Changes to a minibinder against a Variovorax Rap1a domain protein

The target was a Rap1a immunity protein domain-containing protein from Variovorax.

Target sequence: MKTIFLVAALFSSTAFATKPVISVYEGLPCRTVLEHRRDGSVRAQLHQYARGYISAYNTYNAQRIYPDLSEKMVVDYVVKHCRKNPGYGTLNAIRSMAIELGAADLPRTKEP

Starting binder sequence: MSELAEKVEEALSAPTVEEAFEIIYDYLKENGISIYEFADSIEGDEFFMEIPASESDFEEYVARKDA

Here is the predicted structure of the unmutated complex.
């Protein structure tokens, strides 16, 4: 039997240094959007989510996106994306839309 | 394969979006199927996944034809 386990216990705090818990709003589920896409509240939520995403991007990046970001355009894009990707949240759809409007690809995960 | 599925395949083979919409529109009218019933069906989902247009574009087309 090795005596190494006492040394391992002394390093437990460093060995269990976890990544911080990051709150990420992934948007409405795509299944919810597909089912409720005609509901005015769902459409408005998608529209404001997209506007918030683009606003945040434009605030912190040298490259800016200047779209005519209508509710119809956002909902149309998200619904088509969700048909192809029904198991995901709409964050993926909004990010994809932003990339097509000229945003740099924003990694979903980053090193600490 | 359903008759509607055959119509979707026919429409997706059309040379333009407008011709594809006309094929679908005529079938829906002949059979008393609403655009919402179509859009919620398996066949409608396939159509809107593949067509280079949006569900809203089809709704606008139907509104023009029904006017």
């Amino acid at each position: 039997m090795k005596t190494i386990f006492l040394v391992a216990a002394l390093f437990s705090s460093t060995a269990f240094a976890t990544k911080p818990v990051i709150s990420v709003y992934e948007g409405l589920p795509c299944r919810t959007v597909l089912e409720h896409r005609r509901d005015g509240s769902v459409r408005a939520q998608l529209h404001q989510y997209a506007r918030g995403y683009i606003s945040a991007y434009n605030t912190y990046n040298a490259q800016r996106i200047y779209p005519d970001l209508s509710e119809k355009m956002v909902v149309d894009y998200v619904v088509k994306h969700c048909r192809k990707n029904p198991g995901y949240g709409t964050l993926n759809a909004i990010r994809s839309m932003a990339i097509e409007l000229g945003a740099a690809d924003l990694p979903r995960t980053k090193e600490p | 394969m359903s008759e509607l599925a055959e119509k979707v395949e026919e429409a997706l083979s059309a040379p333009t979006v407008e011709e594809a919409f006309e094929i679908i529109y005529d079938y829906l009218k002949e059979n008393g199927i609403s655009i919402y019933e179509f859009a919620d069906s398996i066949e409608g989902d396939e159509f809107f996944m593949e067509i280079p247009a949006s569900e809203s574009d089809f709704e606008e087309y139907v509104a023009r034809k029904d006017a």

All structures and binding outcomes here were predicted by computation, and none was measured in an assay.

The first mutant carried E55Q. In the starting design, our parent for now, binder Glu55 lay against target Arg37 and formed salt bridges with Arg37, Arg38 and Arg83. Predicted affinity fell sharply, and the mutant could not be placed reliably on the target. Glutamine is nearly the same shape as glutamate but neutral, so this cluster of arginines probably needed the negative charge.

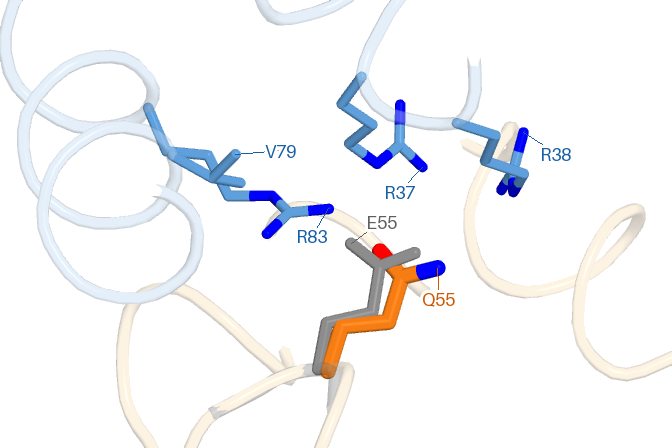
E55Q overlaid on the parent's pose near target Arg37, Arg38, Val79 and Arg83, with the old side chain gray, the new one orange and target residues blue. In every panel, a dashed line is a polar contact in that particular model; a bond that most other predictions lack is treated as absent in the text.

Next came D40S with F48Y. Binder Asp40 paired with target Arg37 and Arg38, while binder Phe48 rested on Arg83 and hydrogen-bonded through its backbone to Lys80. The predicted effect was strongly negative. Ser40 made no lasting contact, and Tyr48 stayed on Arg83 but lost the bond to Lys80. Binder Asp45 and Met49 also stopped packing against the target. Either the missing charge or the added hydroxyl on the ring could have been responsible.

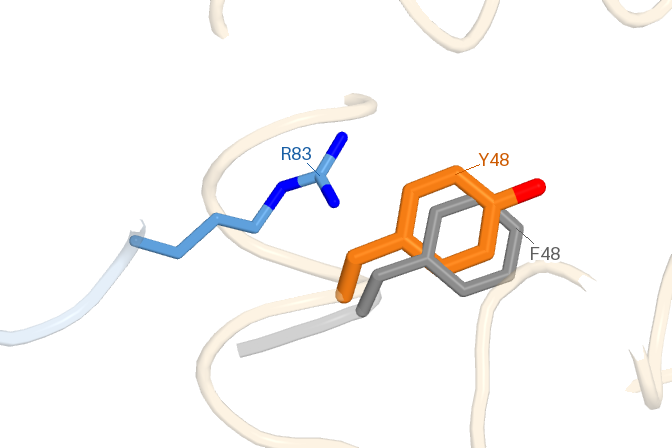
F48Y beside target Arg83.

D57Q altered an aspartate in the binder's fifth helix that only grazed target Lys72. This mutant was far inferior to the parent by the score, and its position on the target became uncertain. So faint a contact does not explain the loss, though the aspartate may have offered longer-range attraction to the target's positive charges.

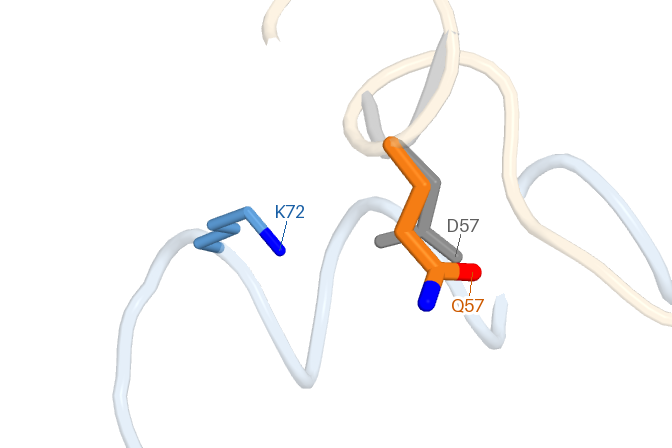
D57Q overlaid on the parent's pose near target Lys72.

We then come to D45N with M49Y, both in the binder's fourth helix. Asp45 packed against target Arg83 and formed a salt bridge with it, and Met49 leaned on target Lys84. The pair underperformed badly in silico, yielding no dependable model of the complex. A charge had gone and a flexible side chain had become a stiff ring, and this mutant alone could not separate those effects.

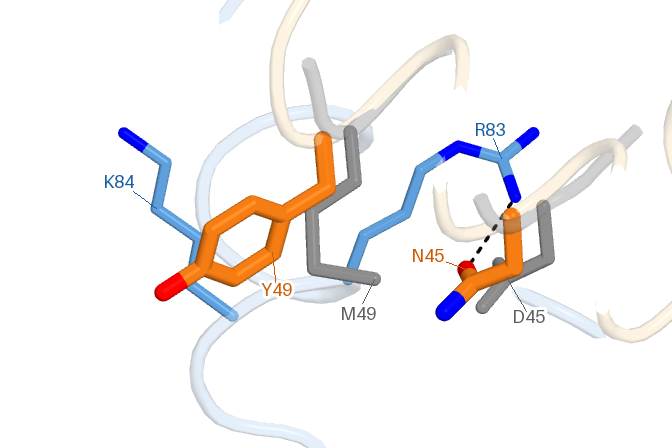
M49Y and D45N with target Arg83 and Lys84.

Another mutant combined D45N with F48L, changing both the aspartate paired with target Arg83 and the phenylalanine that lay on that arginine and bonded to Lys80. Predicted affinity rose, and this became the parent. Asn45 hydrogen-bonded to Arg83, while Leu48 kept both the packing and the backbone bond. Neither a charge at 45 nor a ring at 48 was therefore essential. Leucine may have fitted the arginine's hydrocarbon stem more comfortably, but the gain belonged to the two changes together.

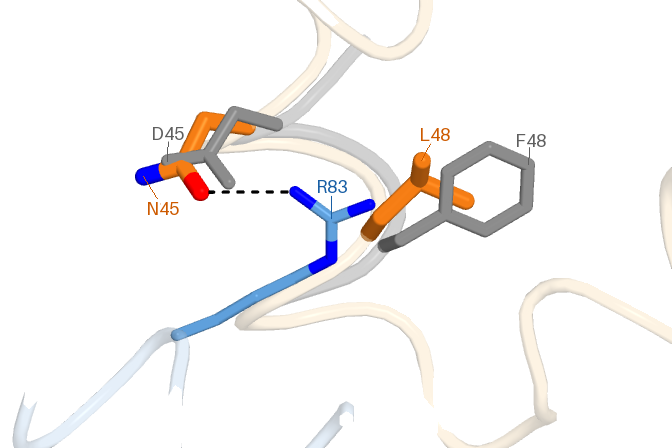
F48L and D45N around target Arg83.

L48A and D57A then trimmed two binder side chains to methyl groups. Leu48 had those contacts with target Lys80 and Arg83, and Asp57 just brushed Lys72. Predicted affinity dropped steeply, and no clear binding arrangement emerged. Alanine may have been too small to cover Arg83, but losing Asp57 had already proved costly by itself and might have been enough here too.

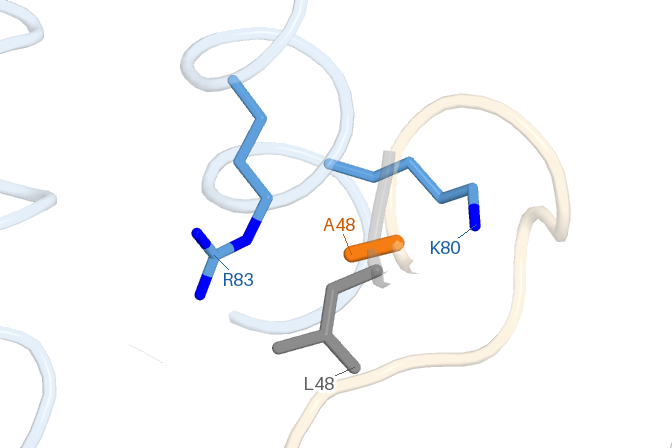
L48A overlaid on the parent's pose near target Lys80 and Arg83.

The following mutant paired I51L with E59R. Ile51, in a binder loop, hydrogen-bonded through its backbone to target Lys80, and binder Glu59 formed a salt bridge with Arg38 in this parent. By the score, the result was much inferior, and the complex could not be modelled with confidence. An arginine facing Arg38 would be expected to repel it, although a change in the loop's shape could also have contributed.

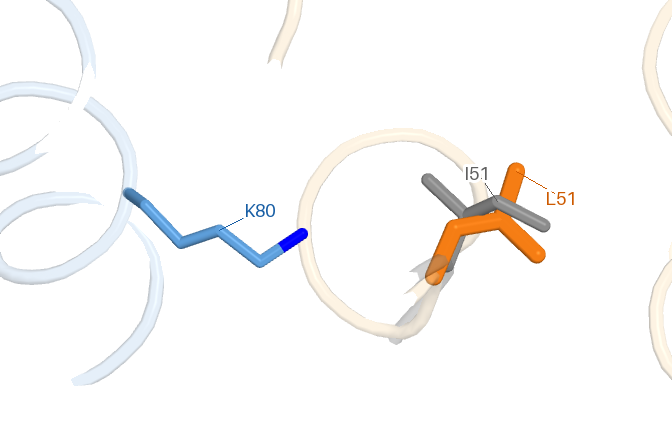
I51L overlaid on the parent's pose near target Lys80.

Then came D26N with S54T. Asp26, in the binder's second helix, had no persistent contact with the target, whereas the loop residue Ser54 sat against target Asp76 and hydrogen-bonded to it. This mutant outperformed the parent in silico and replaced it. Asn26 remained out of contact, and Thr54 packed on Asp76, without the hydrogen bond in this model. Threonine's extra methyl group may have improved the fit or steadied the loop, but the contacts gave no clear explanation, and neither change was tested alone.

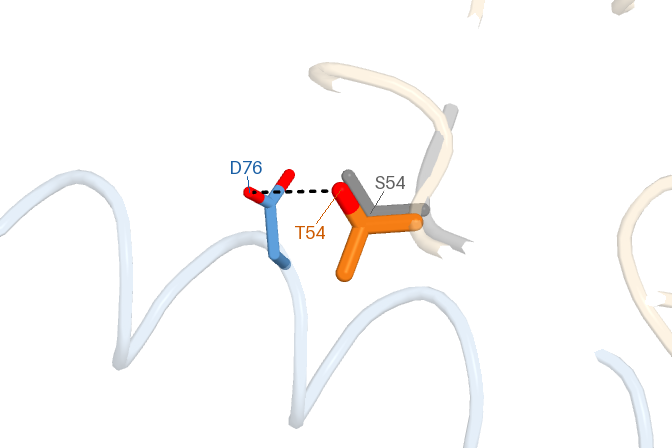
S54T beside target Asp76.

A39Y and E55R both faced the target's Arg37, Arg38 and Arg83. Binder Ala39 scarcely reached these residues, while Glu55 formed salt bridges with them. The predicted effect was large and negative, with no trustworthy placement of the binder. If neutralizing Glu55 was harmful, putting a positive charge among the arginines was probably harmful too. The part played by the bulky tyrosine could not be separated out.

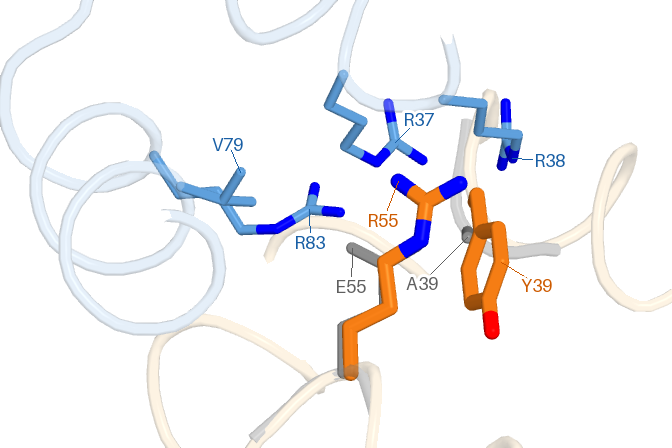
E55R and A39Y overlaid on the parent's pose near target Arg37, Arg38, Val79 and Arg83.

D40S and I51L were next tried together, replacing the binder aspartate that paired with target Arg37 and Arg38 and the isoleucine whose backbone bonded to Lys80. Predicted affinity fell a long way. Leu51 preserved the backbone bond, but Ser40 again failed to hold on to the target. That pointed toward the lost salt bridges as the cause, without clearing the leucine.

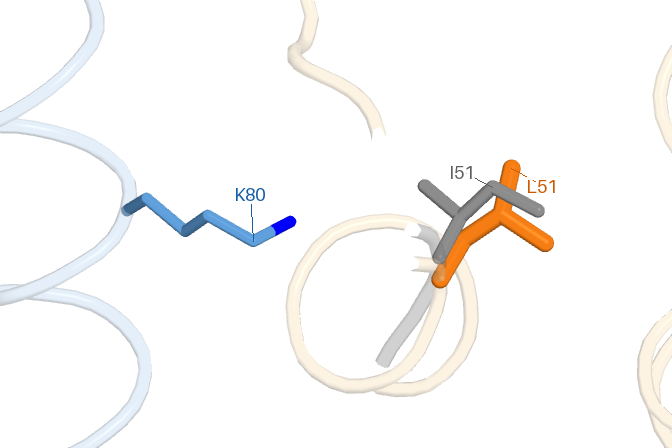
I51L beside target Lys80.

The same two binder residues, Asp40 at the arginines and Ile51 at Lys80, were then changed by D40T and I51F. This mutant also underperformed by a wide margin in silico, and this time the binding geometry was unresolved. Threonine, like serine, offers a hydroxyl but no charge, which likely made it a poor partner for Arg37 and Arg38. The large ring may also have distorted the loop.

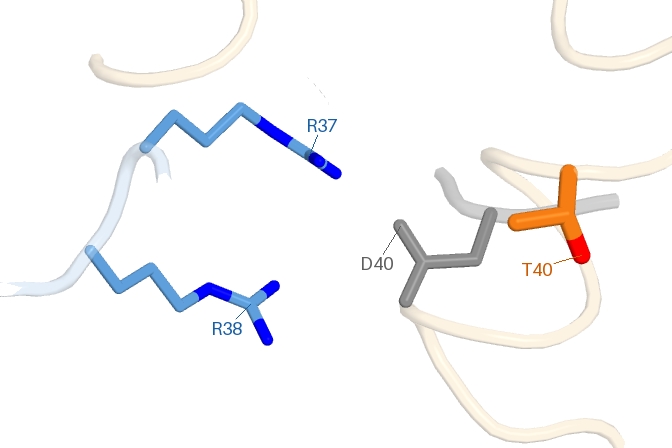
D40T with target Arg37 and Arg38.

Y36D with S56D introduced two aspartates. Binder Tyr36 had lain against target Arg38, and binder Ser56 had hydrogen-bonded to Asp76. The mutant ranked far below the parent in predicted affinity and had no convincing bound position. Extra negative charge was evidently not helpful everywhere. Asp56 would plausibly repel Asp76, and Asp36 gave up the broad ring that had covered Arg38.

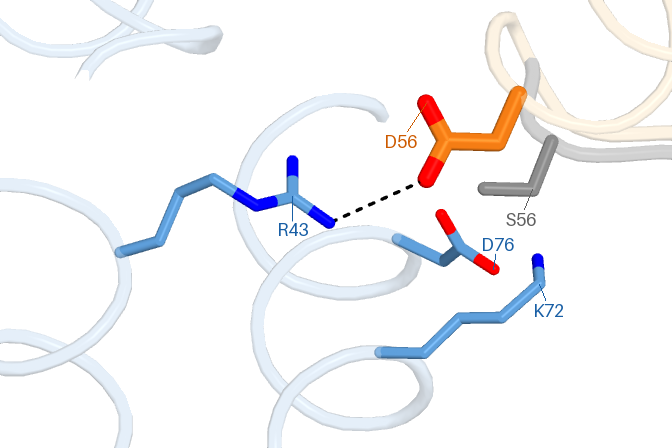
S56D with target Arg43, Lys72 and Asp76.

A39E was a single change in the binder's third helix, where the alanine made only glancing contact with target Arg37, Arg38 and Arg83. The predicted effect was positive, and the mutant was carried forward as the parent. Glu39 formed salt bridges with Arg37 and Arg38, plus a hydrogen bond to Arg83 involving the backbone. Elsewhere, binder Ser56 gained a backbone hydrogen bond with Asp76, and Glu55 gave up its bridge to Arg38. The glutamate seems to have brought an acid within reach of the arginines from a position that had contributed little.

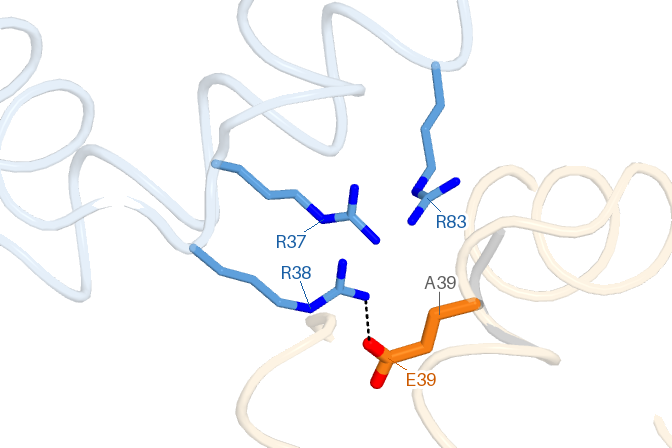
A39E among target Arg37, Arg38 and Arg83.

M49Y was then made on its own. In this parent, binder Met49 lay across target Arg83 and Lys84. The mutant was inferior by the score. Tyr49 packed on the same residues, but binder Thr54 lost the hydrogen bond to Asp76 that it made in the current parent. Perhaps the rigid ring nudged the binder out of position where methionine could bend to fit. The tyrosine may thus have contributed to the earlier loss alongside D45N.

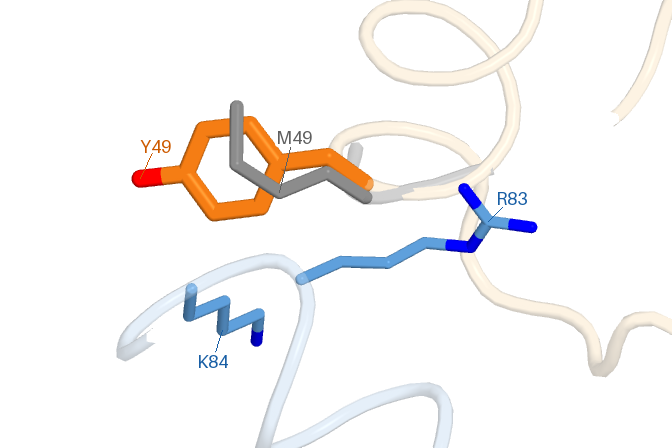
M49Y against target Arg83 and Lys84.

Another pairing was I51L with E55K. Binder Ile51 still bonded to target Lys80, and Glu55 now bridged to Arg37 and Arg83 while packing on Arg37. Predicted affinity fell heavily, leaving the binder without a well-defined place on the target. Even with Glu39 nearby, a positive side chain at 55 was likely repelled by the arginines, though the leucine again complicated the reading.

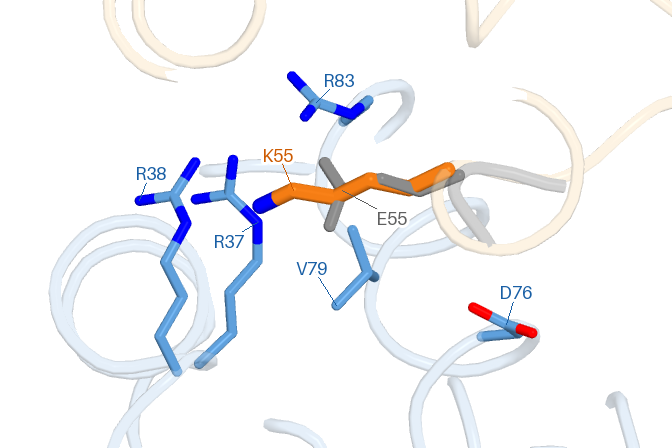
E55K overlaid on the parent's pose near target Arg37, Arg38, Asp76, Val79 and Arg83.

E39D came together with N45M. Binder Glu39 engaged target Arg37, Arg38 and Arg83, and binder Asn45 both packed on Arg83 and hydrogen-bonded to it. In silico, the mutant greatly underperformed. Asp39 hardly reached the arginines, and Met45 only skimmed Arg83. Aspartate keeps the charge but is one carbon shorter, which suggested that reach mattered at 39, while methionine lacks the polar group that had held Arg83. Either loss could have driven the result.

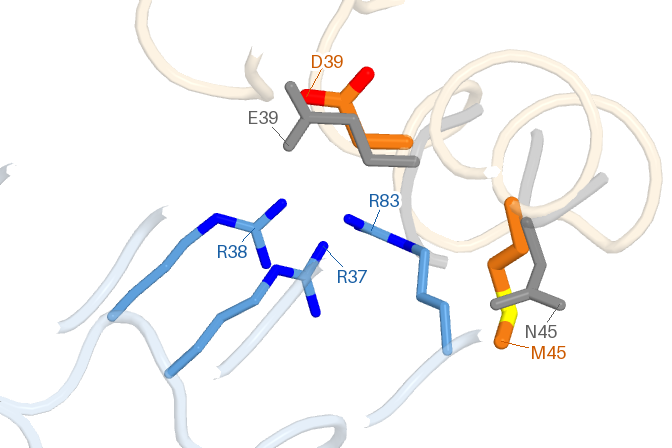
E39D and N45M with target Arg37, Arg38 and Arg83.

E39F with E55D changed both binder glutamates that shared target Arg37, with Glu39 also bridging to Arg38 and Glu55 to Arg83. The predicted effect was severely negative. Phe39 lay against Arg37 but could form no salt bridge, Asp55 kept only the bridge to Arg83, and binder Asn45 no longer packed on Arg83. A ring and a shorter acid apparently could not replace two long, charged side chains.

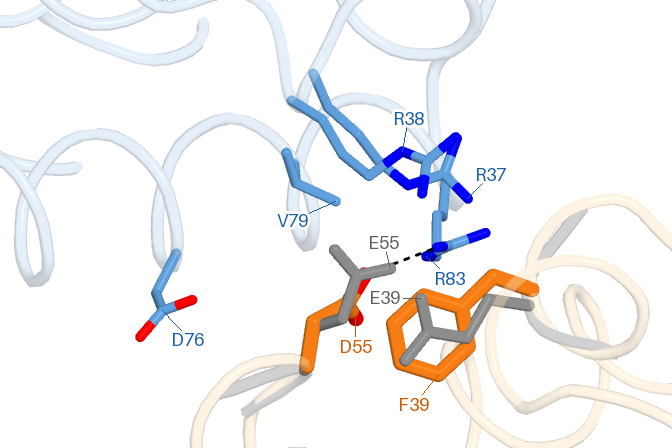
E55D and E39F with target Arg37, Arg38, Asp76, Val79 and Arg83.

I51V with E60K altered the binder loop residue bonded to target Lys80 and the glutamate that formed a salt bridge with Lys72. This mutant was far inferior by the score, and its docking was uncertain. Setting lysine against lysine probably turned an attraction into a repulsion, and the smaller valine may have supported the loop less well.

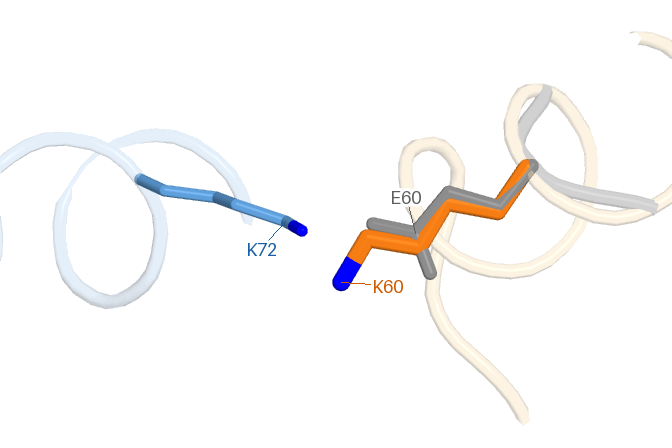
E60K overlaid on the parent's pose near target Lys72.

The best design overall was therefore the parent carrying D26N, A39E, D45N, F48L and S54T. Its predicted affinity was far above that of the starting design, and its interface was modelled with confidence.

Final binder sequence: MSELAEKVEEALSAPTVEEAFEIIYNYLKENGISIYEFEDSIEGNEFLMEIPATESDFEEYVARKDA

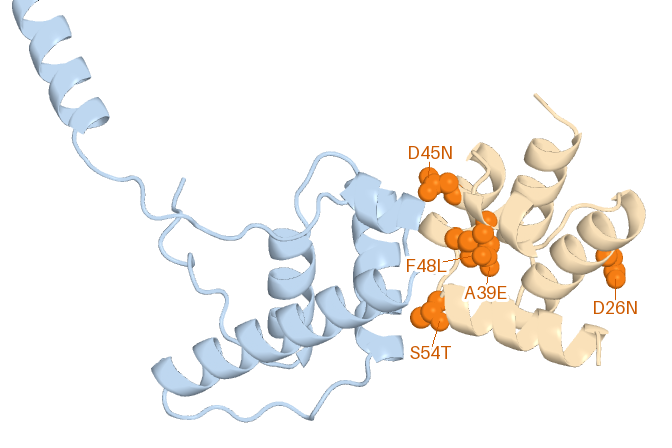
The whole final complex, with the target pale blue, the binder pale orange and the side chains that differ from the start as orange spheres.

So what did this target want from a binder? Above all, the predictions favored acids facing its loop residues Arg37 and Arg38 and the helical Arg83: long glutamates at binder positions 39 and 55, and aspartate at 40. Single changes gave the firmest evidence for Glu39 and Glu55. The favored design also kept Tyr36 over Arg38, Glu60 opposite Lys72, and Asp57, which mattered more than its contacts suggested.

Along target Lys80, Arg83 and Lys84, the predictions favored polar Asn45 and the nonaromatic, hydrophobic Leu48 and Met49, with backbone hydrogen bonds to Lys80 from Leu48, Ile51 and Ala53. Every mutant that replaced Ile51 scored lower, though each had a second change. At target Asp76, the favored partners were small and hydroxyl-bearing, Thr54 and Ser56.

The predictions argued against removing the charge at 55 or 57 and against tyrosine at 49. With less certainty, since these changes came in pairs, they also argued against shortening the glutamates at 39 and 55, neutralizing Asp40, placing positive charges at 55, 59 or 60, and setting an acid opposite target Asp76.